# A nanobody against an O-methyltransferase: worked problems

The target is an O-methyltransferase from Paenibacillaceae, possibly one domain of it.

Target sequence: MNPIPNPHPMPLSRQLDLVFREIRDELSAVSSGTLFIHIRNNTIGKFGIRHLPIIPKNGKIIPDSSPGLSQRHQDAFRLMVIEALKHRRGWTHGEIQIDFRLKQNVLHASIVFESNYNLANLLHTGKT

Starting nanobody, numbered sequentially from its first residue: EVQLQESGGGLVQAGGSLRLSCAASGRTSIIAVSGWFRQAPGKEREFVAEIIFKFGKTYYADSVKGRFTISRDNAKNTVYLQMNSLKPEDTAVYYCAARTVFIFEYQYWGQGTQVTVSS

This is the structural model for those sequences.
């Protein structure tokens, strides 16, 4: 990349507000899936919802008609992600994956952290 | 451990007001969301109101929206339910409840306080 990045850091919690606002309609249409959030240099880059596999039965696909996440569910979800970011252990590049599902109108979720390292970056840009 | 104690219940005439308090003690720093539930005789416990501490965001059951207000004292471990324009159908035992960020079901419950609205 030719231009030097000019990071004007919006706090990650503020960035997460934008993420959840963008995916609001999609979350309201699904009852389960995986929210992924890529973090690069303390900034959210790519994010979205990984949907569950479609499994045909008797040669047909049965649409899921279950209600999706209400705004109350989504606010609780956002709070969980914001709090989970505090458990990031100093890595600046990585991914957060949150598997979620509604079960009897109760949101269930689990969080996976993945930290990413690039040896070339350590040799080239590492604290120079 | 988290302990919750409700207060402020009682007998009130229809159209009246009442303010419930929920005092939390113990390891209160883990509490991120508090709410109120109620149970009338012969009925299932139902959601009334909830507040998310970090966002100040509130939610209400449709049956109480516009009449009840949940709030939190930022300096204290106390959550309130202001109940206005009370109706006989609001008669119930009211329970305070609390949960942490990572558990979406309410884990901590008070003993309940009776609210009786007479016609």
């Amino acid at each position: 990349m030719n231009p030097i990045p000019n990071p004007h850091p919006m706090p990650l919690s503020r960035q997460l507000d934008l993420v959840f606002r963008e995916i609001r309609d999609e979350l309201s249409a699904v009852s389960s899936g995986t929210l992924f959030i890529h973090i690069r240099n303390n900034t959210i880059g790519k994010f979205g919802i990984r949907h569950l596999p479609i499994i045909p039965k008797n040669g047909k696909i049965i649409p899921d008609s279950s209600p999706g996440l209400s705004q109350r569910h989504q606010d609780a979800f956002r709070l969980m992600v914001i709090e989970a970011l505090k458990h990031r252990r100093g890595w600046t590049h990585g991914e957060i994956q949150i598997d979620f599902r509604l079960k009897q109108n109760v949101l269930h979720a689990s969080i996976v952290f993945e930290s990413n390292y690039n040896l070339a970056n350590l040799l080239h840009t590492g604290k120079t | 451990e988290v302990q919750l104690q409700e207060s402020g219940g009682g007998l009130v005439q229809a159209g009246g007001s009442l303010r419930l308090s929920c005092a939390a003690s113990g390891r209160t720093s883990i509490i991120a969301v508090s709410g109120w539930f109620r149970q009338a005789p012969g009925k299932e416990r139902e959601f009334v109101a909830e507040i998310i501490f970090k966002f100040g965001k509130t939610y209400y059951a449709d049956s109480v929206k516009g009449r009840f207000t949940i709030s939190r004292d930022n300096a204290k471990n106390t959550v309130y339910l202001q109940m206005n324009s009370l109706k006989p159908e609001d008669t119930a035992v009211y329970y305070c409840a609390a949960r942490t960020v990572f558990i979406f079901e309410y884990q901590y419950w008070g003993q309940g306080t009776q609210v009786t609205v007479s016609s």

No measured affinities stand behind the verdicts below: structures and outcomes alike are computed predictions.

## Phe55 and Phe104: CDR2 and CDR3

Problem: Can Phe55Ser + Phe104Tyr, one change in CDR2 and one in CDR3, be regarded as beneficial for engagement of the target?

Solution: No, it is detrimental; the mutant is predicted to be far worse, and the baseline stays the starting nanobody. In that baseline, Phe55 packs against the target's Arg78, Leu79 and Ile82, while Phe104 packs against its Ala76, Met80 and Leu107. With both changes made, the model finds no reliable placement for either residue. Serine is small and polar, so it probably cannot replace the greasy surface of Phe55, but the pair does not show how much each change costs.

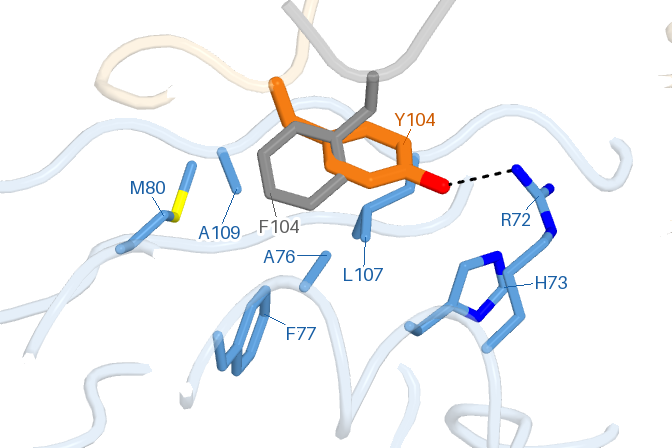
Close-up of Phe104Tyr, with the old side chain in gray, the new one in orange and target residues including Ala76, Met80 and Leu107 in blue. Dashes in these pictures mark polar contacts in a single prediction; the description keeps to bonds found in a majority of the models.

## The CDR1 loop

Problem: Is the Ile30Asp variant, a single change in CDR1, predicted to be the better binder here?

Solution: Yes, it is predicted better, and it becomes the new baseline. The contacts do not say why. Neither Ile30 nor Asp30 makes a steady contact with the target, and the only difference nearby is a small loss: the binder's Tyr59 no longer packs on the target's Gln71. The gain has to be taken as a prediction without a visible cause at the interface.

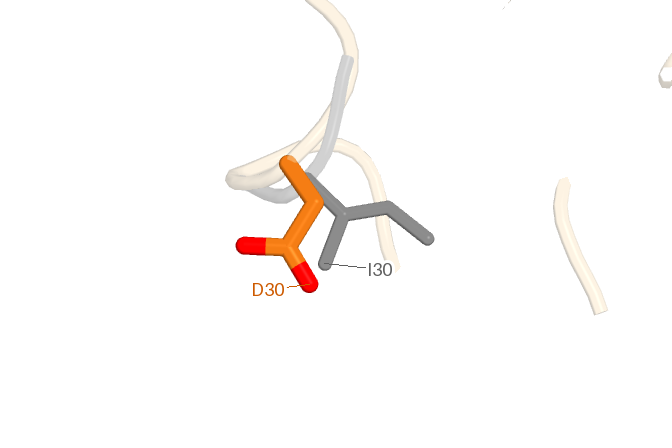
Close-up of Ile30Asp, where no target residue is close enough to be drawn.

## CDR2 and its CDR3 neighbours

Problem: What's the binding verdict on Lys54Leu + Tyr59Ser, two changes in CDR2?

Solution: Unfavorable: much weaker binding is predicted, and the Ile30Asp baseline stands. There, Lys54 packs on the target's Leu79 but sits near the like charge of its Lys86. Tyr59 packs on the target's Arg72 and Asp75 and hydrogen-bonds to Asp75. The mutant has no trustworthy pose, so no new contacts can be read from it. Leucine does remove the like charge, yet the pair still fails. One likely factor is that serine is too small to cover what Tyr59 covers, though the two changes are not separated.

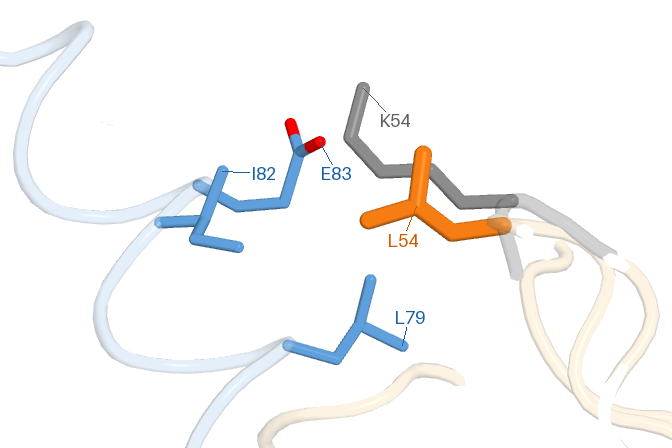
Close-up of Lys54Leu, laid onto the earlier design's pose, with the target's Leu79, Ile82 and Glu83.

Problem: Would the Phe55Trp + Glu105Ile variant, with one change in CDR2 and one in CDR3, bind the target better or worse than the running best?

Solution: Far worse than the baseline, by prediction, so neither change is kept. Phe55 starts out packed against the target's Arg78, Leu79 and Ile82, and Glu105 against its Val106. Afterwards the model cannot place either new side chain with confidence. Tryptophan is aromatic like phenylalanine but larger, and the extra bulk may not fit here. Isoleucine at 105 also swaps a charge for a greasy side chain, and the blame cannot be divided between them.

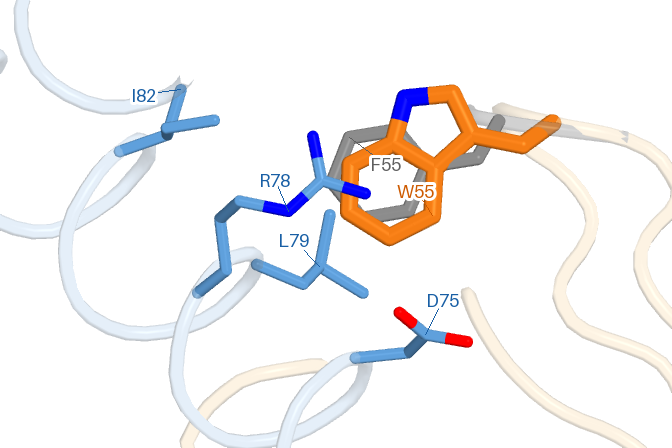
Close-up of Phe55Trp, with the target's Asp75, Arg78, Leu79 and Ile82.

Problem: Give a verdict on Tyr59Asn + Thr100Gly, in CDR2 and CDR3: tighter, looser, or same binding?

Solution: Tighter, the prediction says, and the mutant becomes the baseline. Asn59 still packs on the target's Arg72 and keeps the hydrogen bond to its Asp75, but gives up the packing on Asp75 that Tyr59 had. Residue 100 makes no steady contact before or after. The clearest gain is at a residue that is not changed: the binder's Lys54 now packs on the target's Glu83 and forms a salt bridge with it. That pairing of opposite charges may account for part of the improvement, but which change brings it about is not isolated.

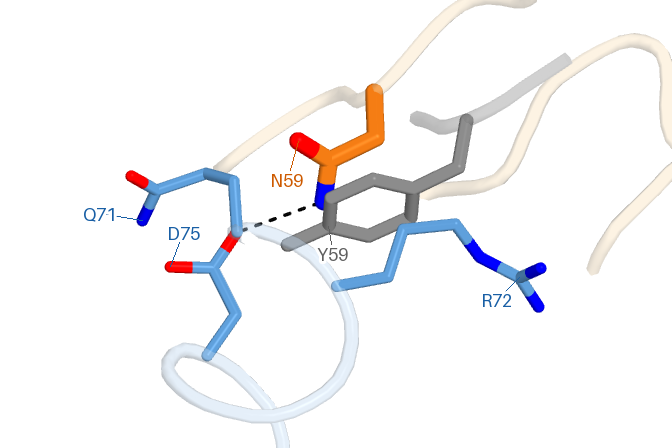
Close-up of Tyr59Asn, with the target's Gln71, Arg72 and Asp75.

Problem: Can Phe55Ile + Phe104Val, again spanning CDR2 and CDR3, be regarded as beneficial for engagement of the target?

Solution: No, it is detrimental, with a large predicted loss, and the baseline is unchanged. Phe55 packs on the target's Arg78, Leu79 and Ile82; Phe104 packs on its Ala76, Val106 and Leu107. Neither replacement ends up in a dependable position. Both new side chains are still hydrophobic, so greasiness alone does not seem to be enough. They are smaller and lack an aromatic ring, which probably leaves the surface less well filled.

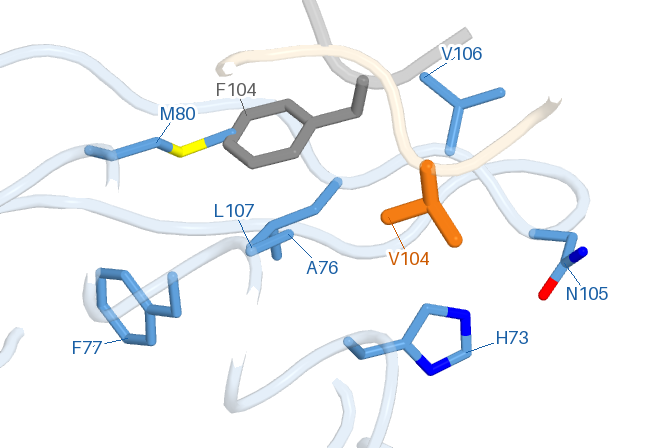
Close-up of Phe104Val, with target residues including Ala76, Val106 and Leu107.

Problem: Is the Lys54Arg variant, a lone change in CDR2, predicted to be the better binder here?

Solution: No, it is predicted comparable, and the baseline keeps its lysine. Arg54 still packs on the target's Leu79 and Ile82 and still forms the salt bridge with its Glu83. It loses the packing on Glu83 and comes close to the like charge of the target's Lys86. Since both side chains are long and positively charged, it is reasonable to infer that either can do this job.

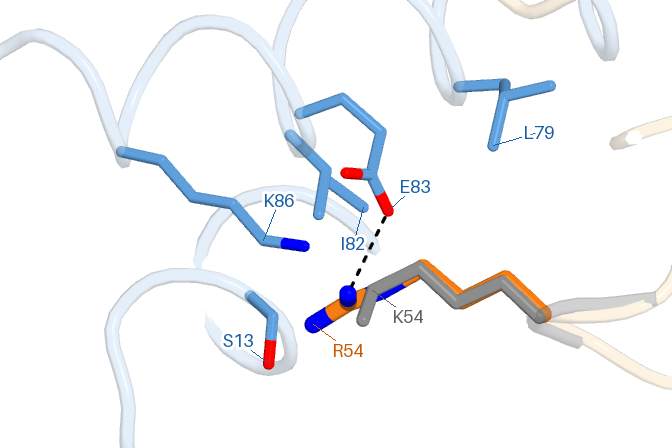
Close-up of Lys54Arg, with target residues including Leu79, Ile82, Glu83 and Lys86.

## CDR1 and the start of CDR3

Problem: What's the binding verdict on Ser34Met + Val101Ser, in CDR1 and CDR3?

Solution: Favorable: stronger binding is predicted, and both changes enter the baseline. The contacts do not explain it. Residue 34 has no steady contact with the target as serine or as methionine. At 101, serine packs on the target's Leu79 and Glu83 just as valine did. What can be said is that a small polar side chain is tolerated at 101 in this combination.

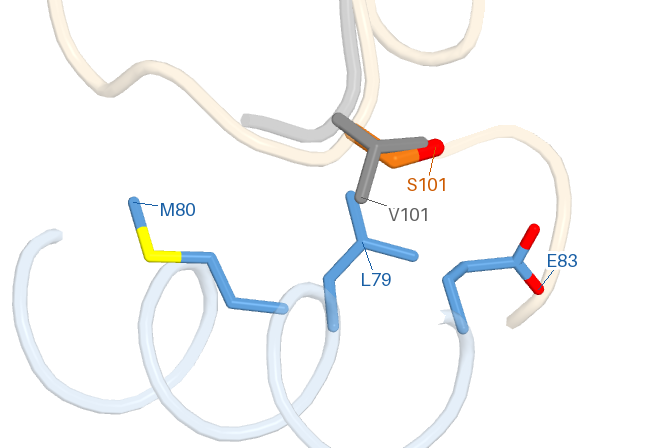
Close-up of Val101Ser, with the target's Leu79, Met80 and Glu83.

Problem: Would the Ser101Lys + Glu105Trp variant, both changes in CDR3, bind the target better or worse than the running best?

Solution: Far worse than the baseline, according to the prediction, so the mutant is dropped. Ser101 packs on the target's Leu79 and Glu83, and Glu105 on its Val106. In the mutant, neither Lys101 nor Trp105 has a position the model trusts. A lysine near Glu83 might look attractive on charge alone, but both new side chains are much bulkier than the old ones, and crowding is a plausible reason for the failure. The pair cannot say which one matters more.

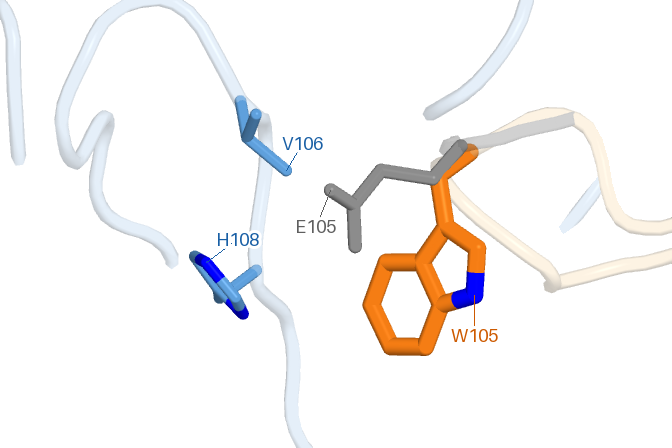
Close-up of Glu105Trp, laid onto the earlier design's pose, with the target's Val106 and His108.

## CDR1, CDR2 and CDR3 in combination

Problem: Give a verdict on Met34Ser + Asn59Tyr, which puts back the starting residues in CDR1 and CDR2: tighter, looser, or same binding?

Solution: Looser, by prediction, and the baseline retains Met34 and Asn59. Tyr59 actually touches more of the target than Asn59 does: it packs on Gln71, Arg72 and Asp75, and hydrogen-bonds to Asp75 and to the backbone of Gln71. Elsewhere, though, the binder's Lys54 loses its packing on Glu83, and its Lys57 loses its packing on Asp75. Those losses may outweigh the local gain. Residue 34 again makes no steady contact, so its share is unknown.

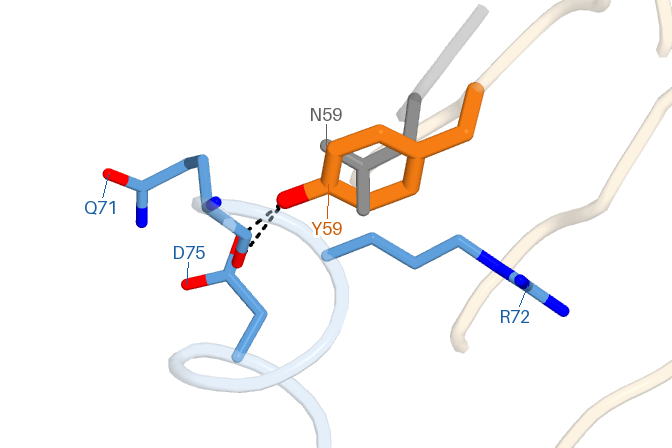
Close-up of Asn59Tyr, with the target's Gln71, Arg72 and Asp75.

Problem: Can Phe55Val + Phe104Tyr, in CDR2 and CDR3, be regarded as beneficial for engagement of the target?

Solution: No, it is detrimental; the mutant is predicted worse, and the baseline holds. Val55 only grazes the target's Arg78 and Ile82 and loses Leu79 altogether. Tyr104 keeps the packing on His73, Ala76, Val106 and Leu107 but loses Arg72. The binder's Lys54 also stops packing on Ile82. Valine is much smaller than phenylalanine, which fits the thinner contact at 55, though the tyrosine may contribute as well.

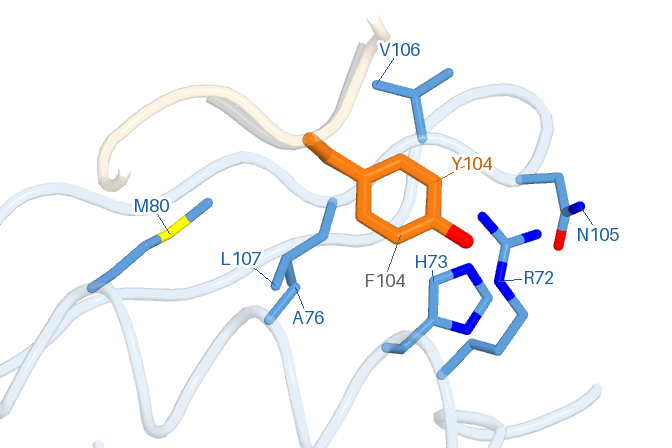
Close-up of Phe104Tyr, with target residues including Arg72, His73, Ala76, Val106 and Leu107.

Problem: Is the Arg99Val + Phe104Glu variant, with both changes in CDR3, predicted to be the better binder here?

Solution: No, it is predicted far worse, and nothing is carried forward. Arg99 makes only a slight contact with the target's Ala76, whereas Phe104 packs on Arg72, His73, Ala76, Val106 and Leu107. The mutant's pose is too uncertain to show what replaces these contacts. Glutamate is charged, and probably a poor match for a surface that includes Ala76, Val106 and Leu107. The loss of Arg99 is not tested separately.

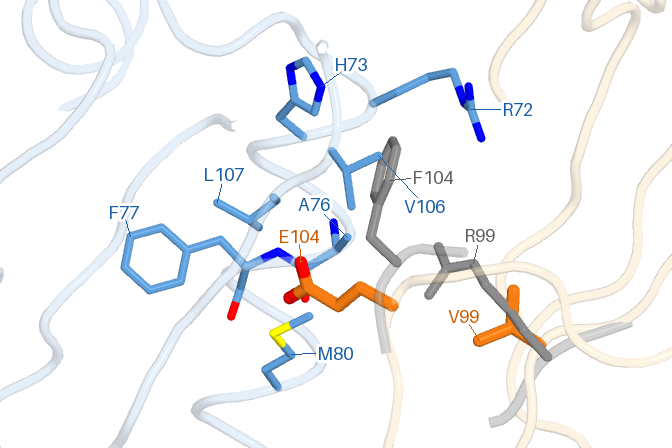
Close-up of Arg99Val and Phe104Glu, laid onto the earlier design's pose, with target residues including Arg72, Ala76, Val106 and Leu107.

Problem: What's the binding verdict on Phe55Leu + Asn59Ile, both in CDR2?

Solution: Unfavorable: much weaker binding is predicted, and the baseline stays put. Here the new contacts can be read. Leu55 keeps the target's Arg78 and Leu79 but loses Ile82, and the binder's Lys54 loses Ile82 too. Ile59 still packs on Arg72, but the hydrogen bond to Asp75 is gone, as expected for a side chain with no polar group. Either loss could matter, and the pair does not rank them.

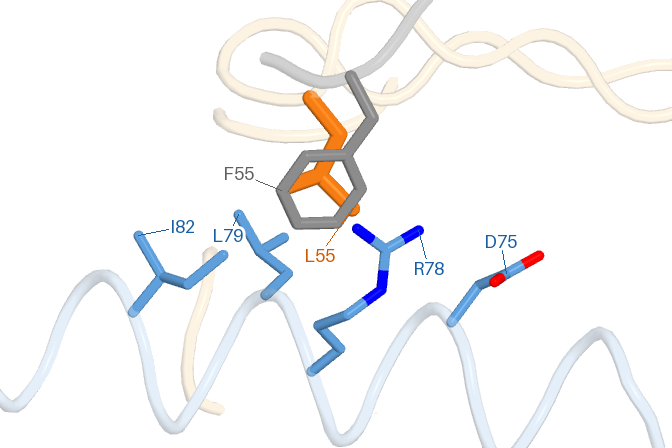
Close-up of Phe55Leu, with the target's Asp75, Arg78, Leu79 and Ile82.

## The far end of CDR3

Problem: Would the Ser101Ile + Glu105Trp variant, both changes in CDR3, bind the target better or worse than the running best?

Solution: Far worse than the baseline, in the prediction, which therefore does not move. The contacts at stake are Ser101 on the target's Leu79 and Glu83, and Glu105 on its Val106. Once more the model offers no firm placement for the new side chains. Both are larger than those they replace, so poor fit is again a fair inference, with the responsibility shared between them unresolved.

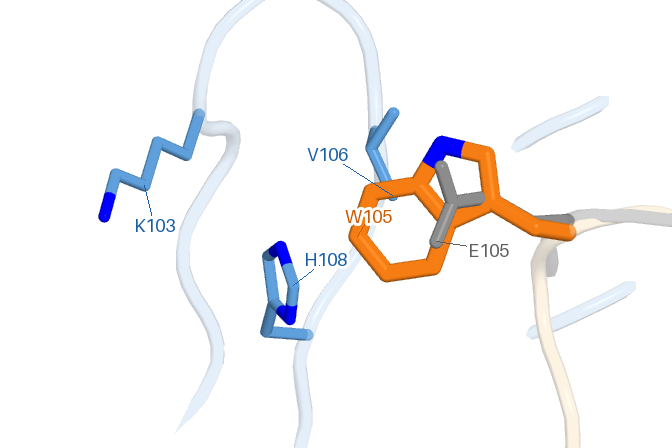
Close-up of Glu105Trp, laid onto the earlier design's pose, with the target's Lys103, Val106 and His108.

Problem: Give a verdict on Glu105Gln, a single change in CDR3: tighter, looser, or same binding?

Solution: Same, as far as the prediction can tell, and the baseline keeps Glu105. Both side chains pack on the target's Val106. Glutamine is close to glutamate in size but carries no charge, which suggests that the charge matters little at this position.

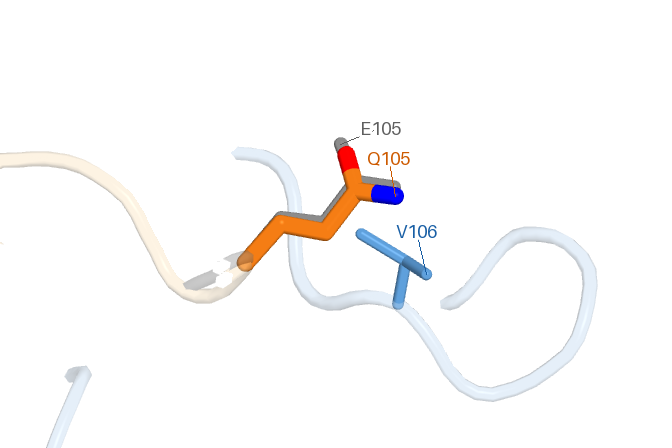
Close-up of Glu105Gln, with the target's Val106.

## The whole interface

The best design overall is the last baseline, which carries Ile30Asp, Ser34Met, Tyr59Asn, Thr100Gly and Val101Ser. It is predicted to be far better than the starting nanobody, with a confidently modelled interface.

Final nanobody: EVQLQESGGGLVQAGGSLRLSCAASGRTSDIAVMGWFRQAPGKEREFVAEIIFKFGKTNYADSVKGRFTISRDNAKNTVYLQMNSLKPEDTAVYYCAARGSFIFEYQYWGQGTQVTVSS

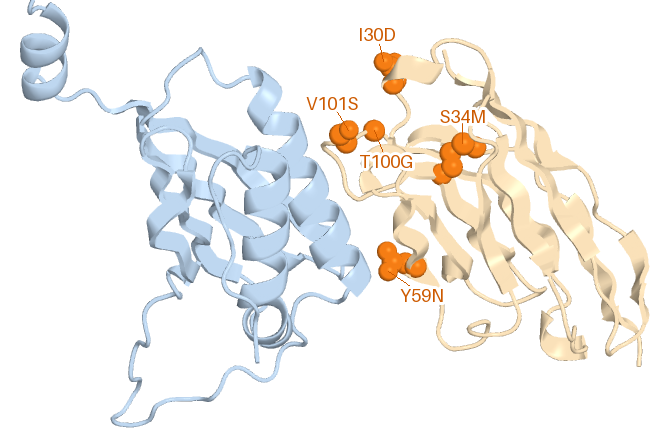
The whole final complex, with the target in pale blue, the binder in pale orange and the side chains that differ from the start as orange spheres.

## What this target wants from a binder

The predictions favor phenylalanine at binder positions 55 and 104. Phe55 covers the target's Arg78, Leu79 and Ile82; Phe104 covers Arg72, His73, Ala76, Val106 and Leu107. Every replacement tried at either position loses, whether smaller, larger, polar or charged, although always alongside a second change.

Charge pairing is the second theme. A long, positive side chain at 54 suits the target's Glu83, and lysine and arginine are predicted to serve equally well. In the final model, Glu50 pairs with the target's Arg72 and Lys57 with its Asp75. These two are never varied, so keeping them is the cautious choice.

At 59, asparagine is favored: it hydrogen-bonds to Asp75. Tyrosine, serine and isoleucine all appear in losing pairs. At 101, serine does well, while lysine and isoleucine fail, but only together with Trp105. At 105, glutamate and glutamine are interchangeable, and the mutants with tryptophan or isoleucine there do badly.

Asp30, Met34 and Gly100 belong to the best design without steadily touching the target. Only Asp30 is shown to help by itself, and the contacts do not reveal how.